Biochemist: The target is a DUF559 domain-containing protein from Bacteroidota. What kind of site does it offer our 78-residue minibinder?

Structural biologist: The site combines strands bearing hydrophobic and charged side chains with neighbouring helices and loops rich in arginine and lysine. The structures are predictions, and every statement about binding is inferred from them rather than measured.

Biochemist: The target sequence is: MSDDHTPISRARKLRQRMTEEERILWQQLRNRKFLGLKFLRQHPIIYDRINYKPKYFIPDFYCDEKKLIIELDGKIHDFQKQRDQDREDILHDLGLHMLRIKNEEVNSDIIGVLHKIKQFIQLLDSP

The binder starts as: MKPEDIPYVAVREAKNIEELMESARRRVREVAEENGSEVYEEVDGDALLLEFRAGGKEWFIMPHKDEDGELAASVFKR

Computed backbone of the complex, before any changes:
Amino acid sequence: MSDDHTPISRARKLRQRMTEEERILWQQLRNRKFLGLKFLRQHPIIYDRINYKPKYFIPDFYCDEKKLIIELDGKIHDFQKQRDQDREDILHDLGLHMLRIKNEEVNSDIIGVLHKIKQFIQLLDSP
Amino acid sequence: MKPEDIPYVAVREAKNIEELMESARRRVREVAEENGSEVYEEVDGDALLLEFRAGGKEWFIMPHKDEDGELAASVFKR
Repeated sequence: MSDDHTPISRARKLRQRMTEEERILWQQLRNRKFLGLKFLRQHPIIYDRINYKPKYFIPDFYCDEKKLIIELDGKIHDFQKQRDQDREDILHDLGLHMLRIKNEEVNSDIIGVLHKIKQFIQLLDSP
Repeated sequence: MKPEDIPYVAVREAKNIEELMESARRRVREVAEENGSEVYEEVDGDALLLEFRAGGKEWFIMPHKDEDGELAASVFKR
């Protein structure tokens, strides 16, 4: 079956659906509602191209202004085979900072999740 | 112009996604030519990916229109 397999097209397909946890957090982040920062949902990050094939990943949420990725626990199948080898090196090479949040936290304490994100951003802004 | 400045300049110049893509292409071509680099381009709907080399690094710039309708461009380097 011939399908469009670009990072952009795959990201667009992922944006057509949301988990409940993604929806809850997105409602708090979208439209610059959180700290005036622009967050993107399911935005592809391309970091290499080998034999004309892009190497990329698609985080749940991304803020370019802070180079901040937010990922909800248990939703990233594309990273399973790279976990031990390349992940931290790729993030470091791209200057990206990752904050992992459990789905359980989103479901039970969205206010606490927002506080955790704010504290993480404050650490990125200060020594 | 530095590659990391291209998103800001292109977004500021553009009134719509077509102008954003056109401005980003022009700016990337200028930088790529100064660095002896070809430009790889991929377009899909309201998003464009531009890849080129500058300053000993590979650059990935993605002009797009986001879910809220805002014109934007992300930039990554390696």

Each design is compared with the parent sequence, meaning the best so far. What happens when binder Glu42 changes to Leu?

Structural biologist: Glu42, on the first strand, touches target Thr6 and forms a salt bridge with Arg49. The change is predicted to be advantageous and joins the parent sequence. Leucine gives up the bridge but stays against Thr6, while binder Leu49 reaches target Pro54 and binder Met62 reaches target Ile46. Better hydrophobic packing may outweigh the lost charge pair.

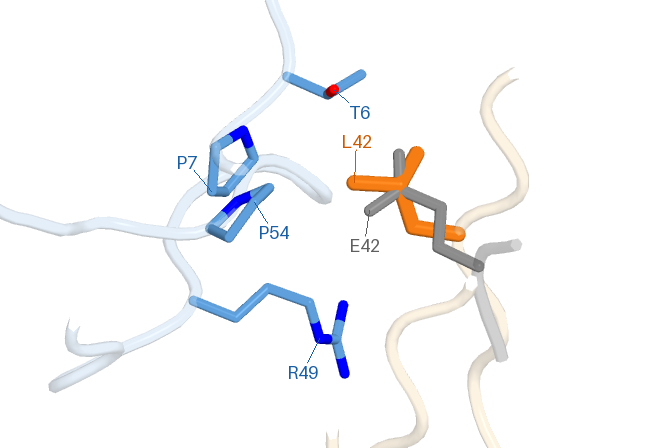
Binder Glu42 to Leu, with the old side chain gray, the new one orange, and target Thr6, Pro7, Arg49 and Pro54 blue. Only one of the repeated predictions is pictured each time, with dashes for its possible hydrogen bonds; only those that persist from model to model count as bonds in the text.

Biochemist: What about binder Glu70 to Tyr?

Structural biologist: Glu70, on the fourth strand, pairs with both Arg32 and Lys38 of the target. This design is a far poorer predicted binder. It cannot be placed reliably on the target, perhaps because a neutral ring cannot replace an acid between two positive charges.

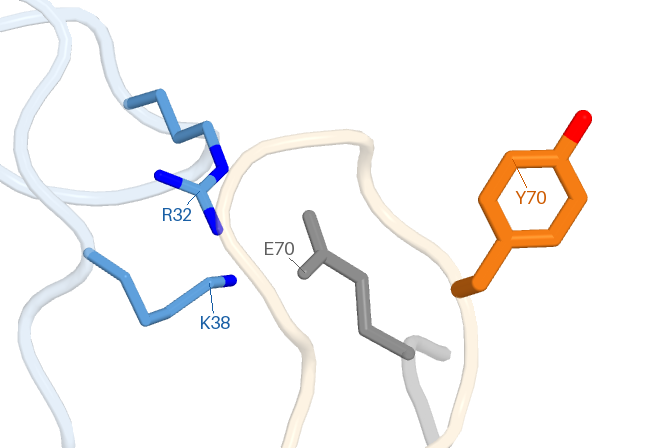
Binder Glu70 to Tyr, with target Arg32 and Lys38.

Biochemist: And binder Tyr40 to Gln?

Structural biologist: From the first strand, Tyr40 only grazes target Arg49 and Tyr52. The change is predicted to weaken binding. Glutamine lies against Arg49 and hydrogen bonds to it, so the contacts do not explain the loss.

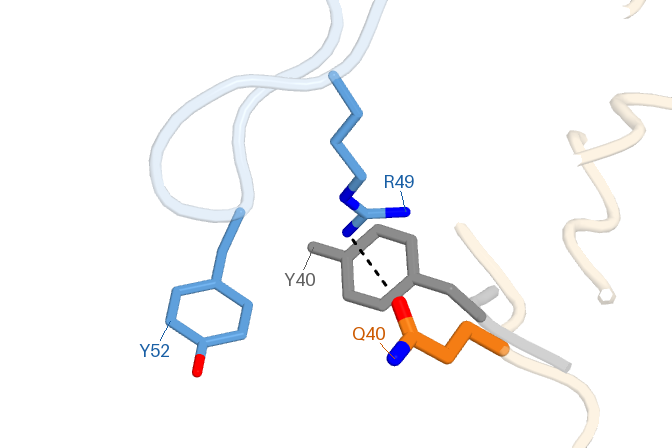
Binder Tyr40 to Gln, beside target Arg49 and Tyr52.

Biochemist: How does binder Ala47 to Met fare?

Structural biologist: Ala47 sits on the second strand against target Ile8. The design is inferior by the score. Methionine still touches Ile8, but binder Met62 no longer does, suggesting that the longer side chain crowds out a neighbour.

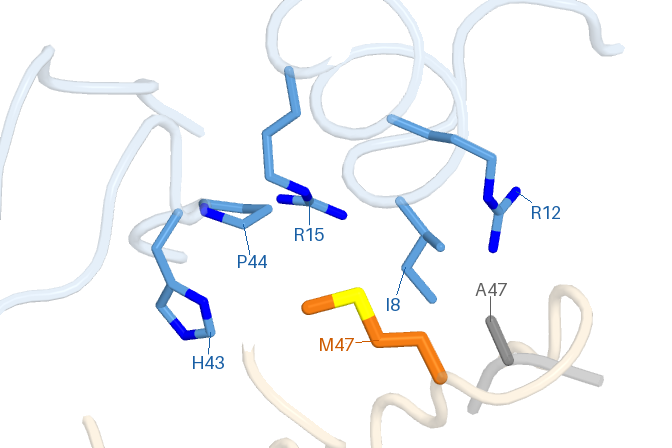
Binder Ala47 to Met, with target Ile8, Arg12, Arg15, His43 and Pro44.

Biochemist: What does binder His64 to Gln do?

Structural biologist: His64, on the third strand, rests against target His43. The change is predicted to be damaging. Glutamine replaces that packing with a hydrogen bond to His43, possibly a poor trade because a polar group must shed water to make such a bond.

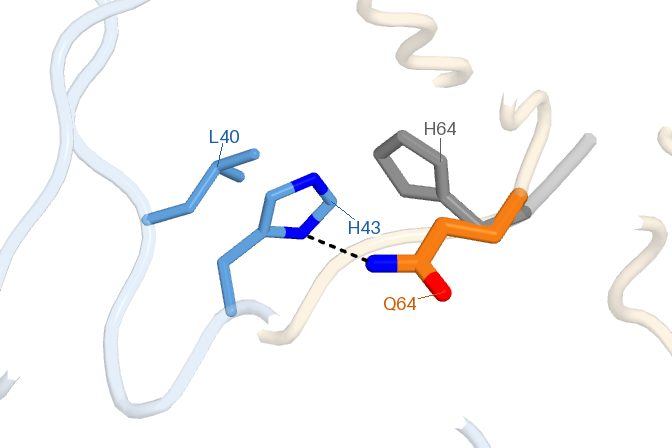
Binder His64 to Gln, near target Leu40 and His43.

Biochemist: And changing binder Phe76 to Val?

Structural biologist: Phe76 extends from the fourth strand onto target Ile45, Ile46 and Tyr62. With valine, the design is much less likely to bind, by the model. No dependable bound arrangement emerges. Valine is hydrophobic too, but probably too short to cover this patch as the ring does.

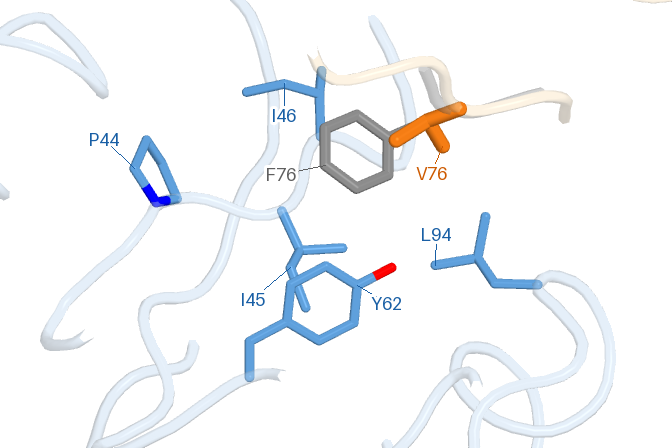
Binder Phe76 to Val, with target Pro44, Ile45, Ile46, Tyr62 and Leu94.

Biochemist: What comes of binder His64 to Asn?

Structural biologist: The parent sequence still has histidine against target His43, and asparagine makes a poorer predicted binder. It keeps that contact, but binder Asp66 loses target Leu40, and binder Asp68 loses its salt bridge to target Lys38. As with glutamine, a polar amide may suit this spot poorly.

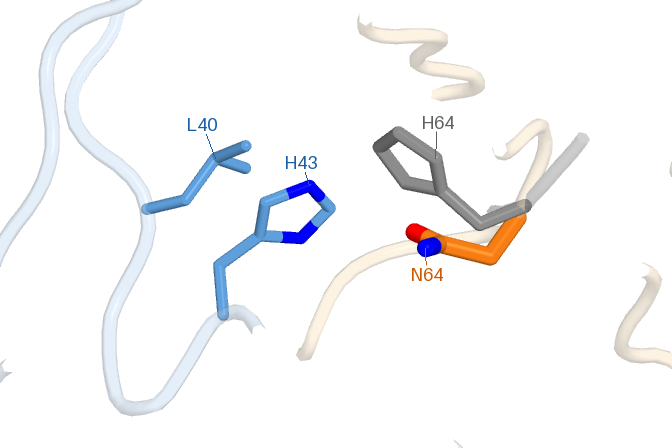
Binder His64 to Asn, near target Leu40 and His43.

Biochemist: Suppose the binder takes Leu48 to Ile, Glu51 to Ser and Glu70 to Pro together?

Structural biologist: On the second strand, Leu48 brushes target Ile8 and Glu51 pairs with target Arg49, while Glu70 bridges target Arg32 and Lys38. The combination is predicted to weaken binding greatly. Ile48 remains marginal, Ser51 hydrogen bonds to Arg49, and Pro70 makes no lasting contact. Lost salt bridges could be responsible, as could proline, which lacks the backbone hydrogen used in strand pairing, but the effects cannot be separated.

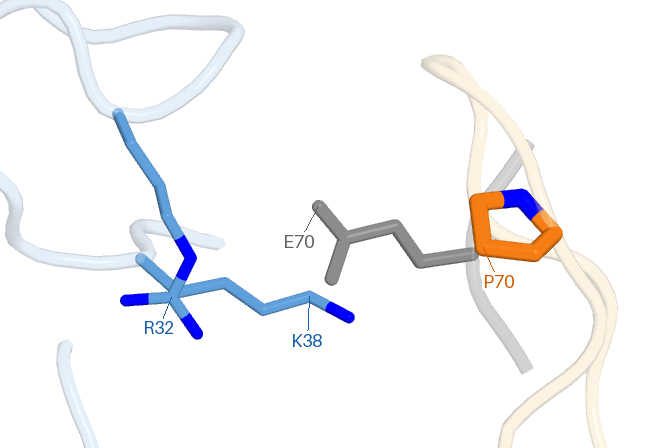
Binder Glu70 to Pro, with target Arg32 and Lys38.

Biochemist: How about Leu49 to Ile, Glu67 to Asp and Arg78 to His in the binder?

Structural biologist: Leu49, on the second strand, touches target Ile46 and Pro54. Glu67, in a loop, lies against target Arg15 and Trp26 and pairs with Arg41. Arg78, on the fourth strand, pairs with target Asp48. This design is far inferior by the score. Ile49 meets target Pro7 and Ile46, and Asp67 bridges both arginines, but His78 only skims the surface. The missing Asp48 bridge is a plausible cause, though no change is isolated here.

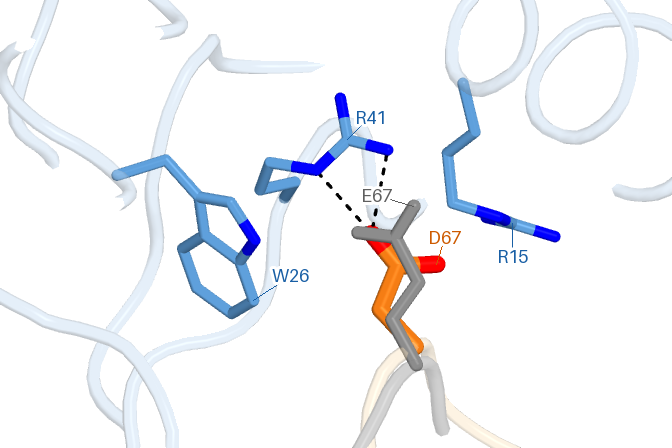
Binder Glu67 to Asp, with target Arg15, Trp26 and Arg41.

Biochemist: What happens with binder His64 to Val?

Structural biologist: Again the histidine starts against target His43. Valine is predicted to strengthen binding and enters the parent sequence. It keeps the His43 contact, and binder Met62 gains that partner while losing target Ile46. A nonpolar, branched residue that favors strands may fit here better than histidine or either amide.

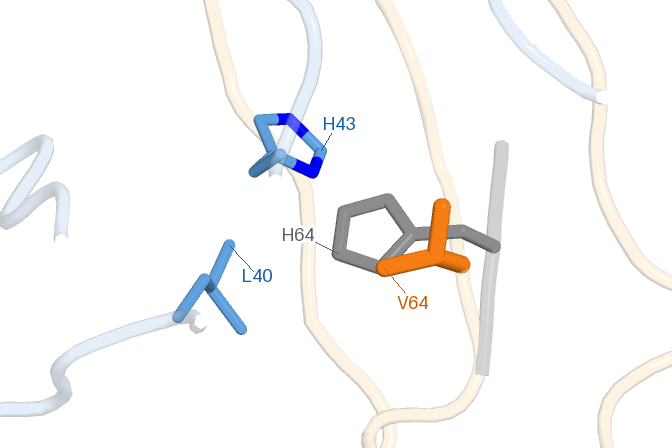
Binder His64 to Val, near target Leu40 and His43.

Biochemist: And binder Phe76 to Asn?

Structural biologist: In the current parent sequence, the ring contacts target Ile45, Tyr62 and Leu96. The change is predicted to be severely damaging. The binder's placement becomes uncertain, presumably because a small polar side chain alone cannot make up for the lost hydrophobic packing.

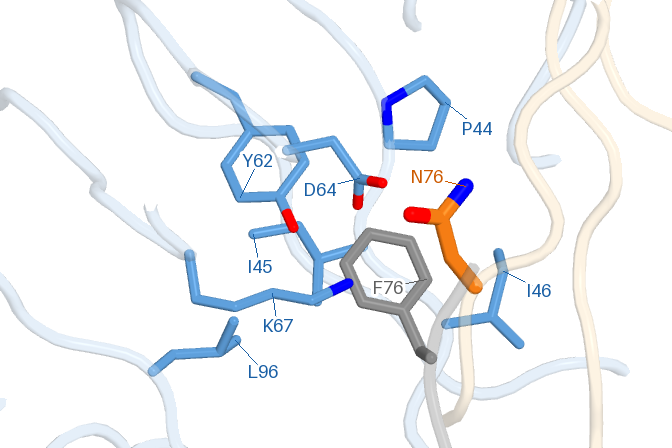
Binder Phe76 to Asn, with target residues including Ile45, Ile46, Tyr62 and Leu96.

Biochemist: What does binder Arg78 to Tyr do?

Structural biologist: Arg78 forms a salt bridge with target Asp48 and a hydrogen bond to the backbone of target Tyr47. By the model, the tyrosine design is less likely to bind. Its ring lies against both residues and it hydrogen bonds to Asp48, but that apparently does not replace the positive charge.

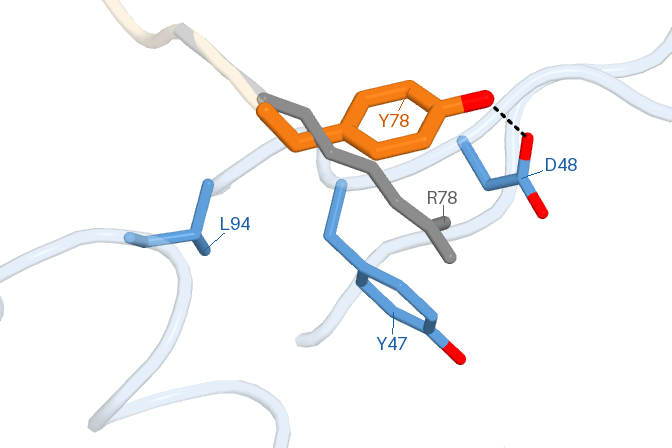
Binder Arg78 to Tyr, beside target Tyr47, Asp48 and Leu94.

Biochemist: How does binder Glu70 to His fare?

Structural biologist: Glu70 still holds target Arg32 and Lys38. Histidine gives a much poorer predicted binder. There is no trustworthy arrangement from which to read contacts, but histidine, like tyrosine and proline, lacks the negative charge this position seems to need.

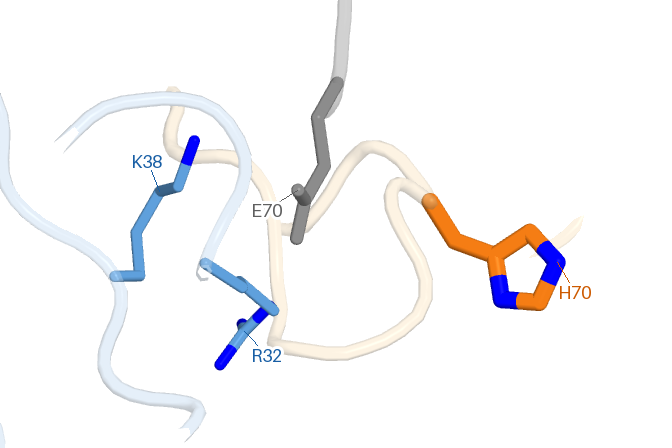
Binder Glu70 to His, with target Arg32 and Lys38.

Biochemist: What about binder Val9 to Pro?

Structural biologist: Val9 lies in a loop and has no consistent contact with the target. The design is superior by the score and becomes the parent sequence. Proline makes no lasting contact either, but binder Tyr8 gains a hydrogen bond to target Asp64, and binder Ala72 meets target Lys38. Proline may act indirectly, stiffening the loop and positioning its neighbour.

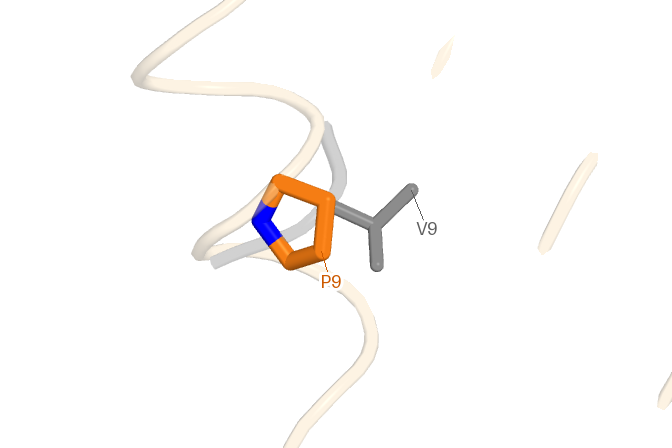
Binder Val9 to Pro, with no target residue near enough to draw.

Biochemist: And Glu58 to Arg, Pro63 to Val and Phe76 to Asn together in the binder?

Structural biologist: Glu58 and Pro63, both on the third strand, have no regular partner on the target, while Phe76 rests on target Ile45 and Tyr62. The combination is predicted to be advantageous, and all three changes pass into the parent sequence. Arg58 forms a salt bridge with target Asp48, Asn76 hydrogen bonds to target Tyr62, and Val63 makes no consistent contact.

Since Asn76 alone is predicted to be severely damaging in an earlier parent sequence, its surroundings seem to matter. The new charge pair, or a more regular strand without proline, may compensate for the missing ring, but no single change can take the credit.

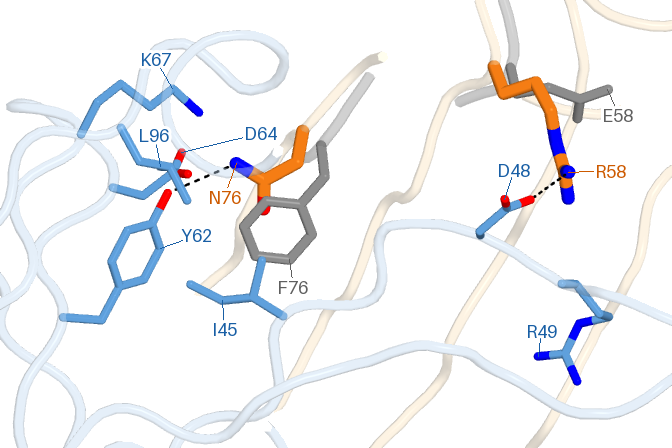
Binder Phe76 to Asn and Glu58 to Arg, with target residues including Ile45, Asp48, Arg49 and Tyr62.

Biochemist: What comes of binder Val75 to Tyr?

Structural biologist: Val75, on the fourth strand, hydrogen bonds through its backbone to target Asp64 and Lys67. The change is predicted to be tolerated, with about the same result, so the parent sequence keeps valine. Tyrosine retains those bonds and adds packing against Lys67, while binder Ser74 loses packing against target His43. Backbone bonds probably depend little on which of these side chains is present.

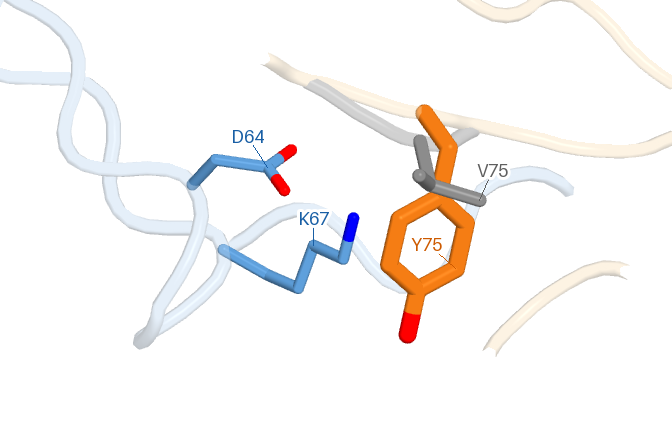
Binder Val75 to Tyr, beside target Asp64 and Lys67.

Biochemist: Which design is best overall?

Structural biologist: It is the one carrying Val9 to Pro, Glu42 to Leu, Glu58 to Arg, Pro63 to Val, His64 to Val and Phe76 to Asn. It is a far better predicted binder than the starting design, and its interface is modelled with confidence.

Its sequence is: MKPEDIPYPAVREAKNIEELMESARRRVREVAEENGSEVYELVDGDALLLEFRAGGKRWFIMVVKDEDGELAASVNKR

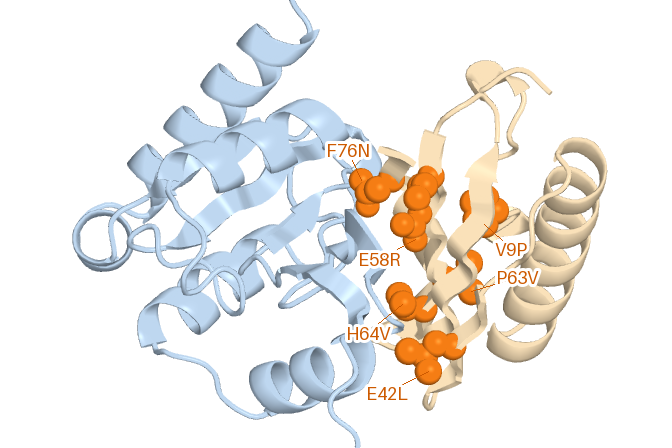
The whole final complex, with the target pale blue, the binder pale orange, and side chains that differ from the start as orange spheres.

Biochemist: So what does this target want from a binder?

Structural biologist: The predictions favor a sheet with a hydrophobic middle and well-matched charges around it. Binder Leu42, Ala47, Leu49, Phe60 and Met62 cover the target surface around Ile8, Pro44 and Ile46. The clearest charge preference is for an acid at binder position 70, facing target Arg32 and Lys38. Arginine is favored at binder position 78, facing target Asp48, and also appears at 58, though only as part of a combination. Binder acids at 44, 51, 66, 67 and 68 pair with the target's basic residues as well.

Elsewhere on the binder, the predictions favor tyrosine over glutamine at 40, a small residue at 47, valine at 64 and proline at 9. They argue against removing the charge at 70 or 78, placing an amide at 64, or shrinking Phe76 on its own. Asparagine at 76 is favored only in the design that also carries Arg58, Val63 and Pro9.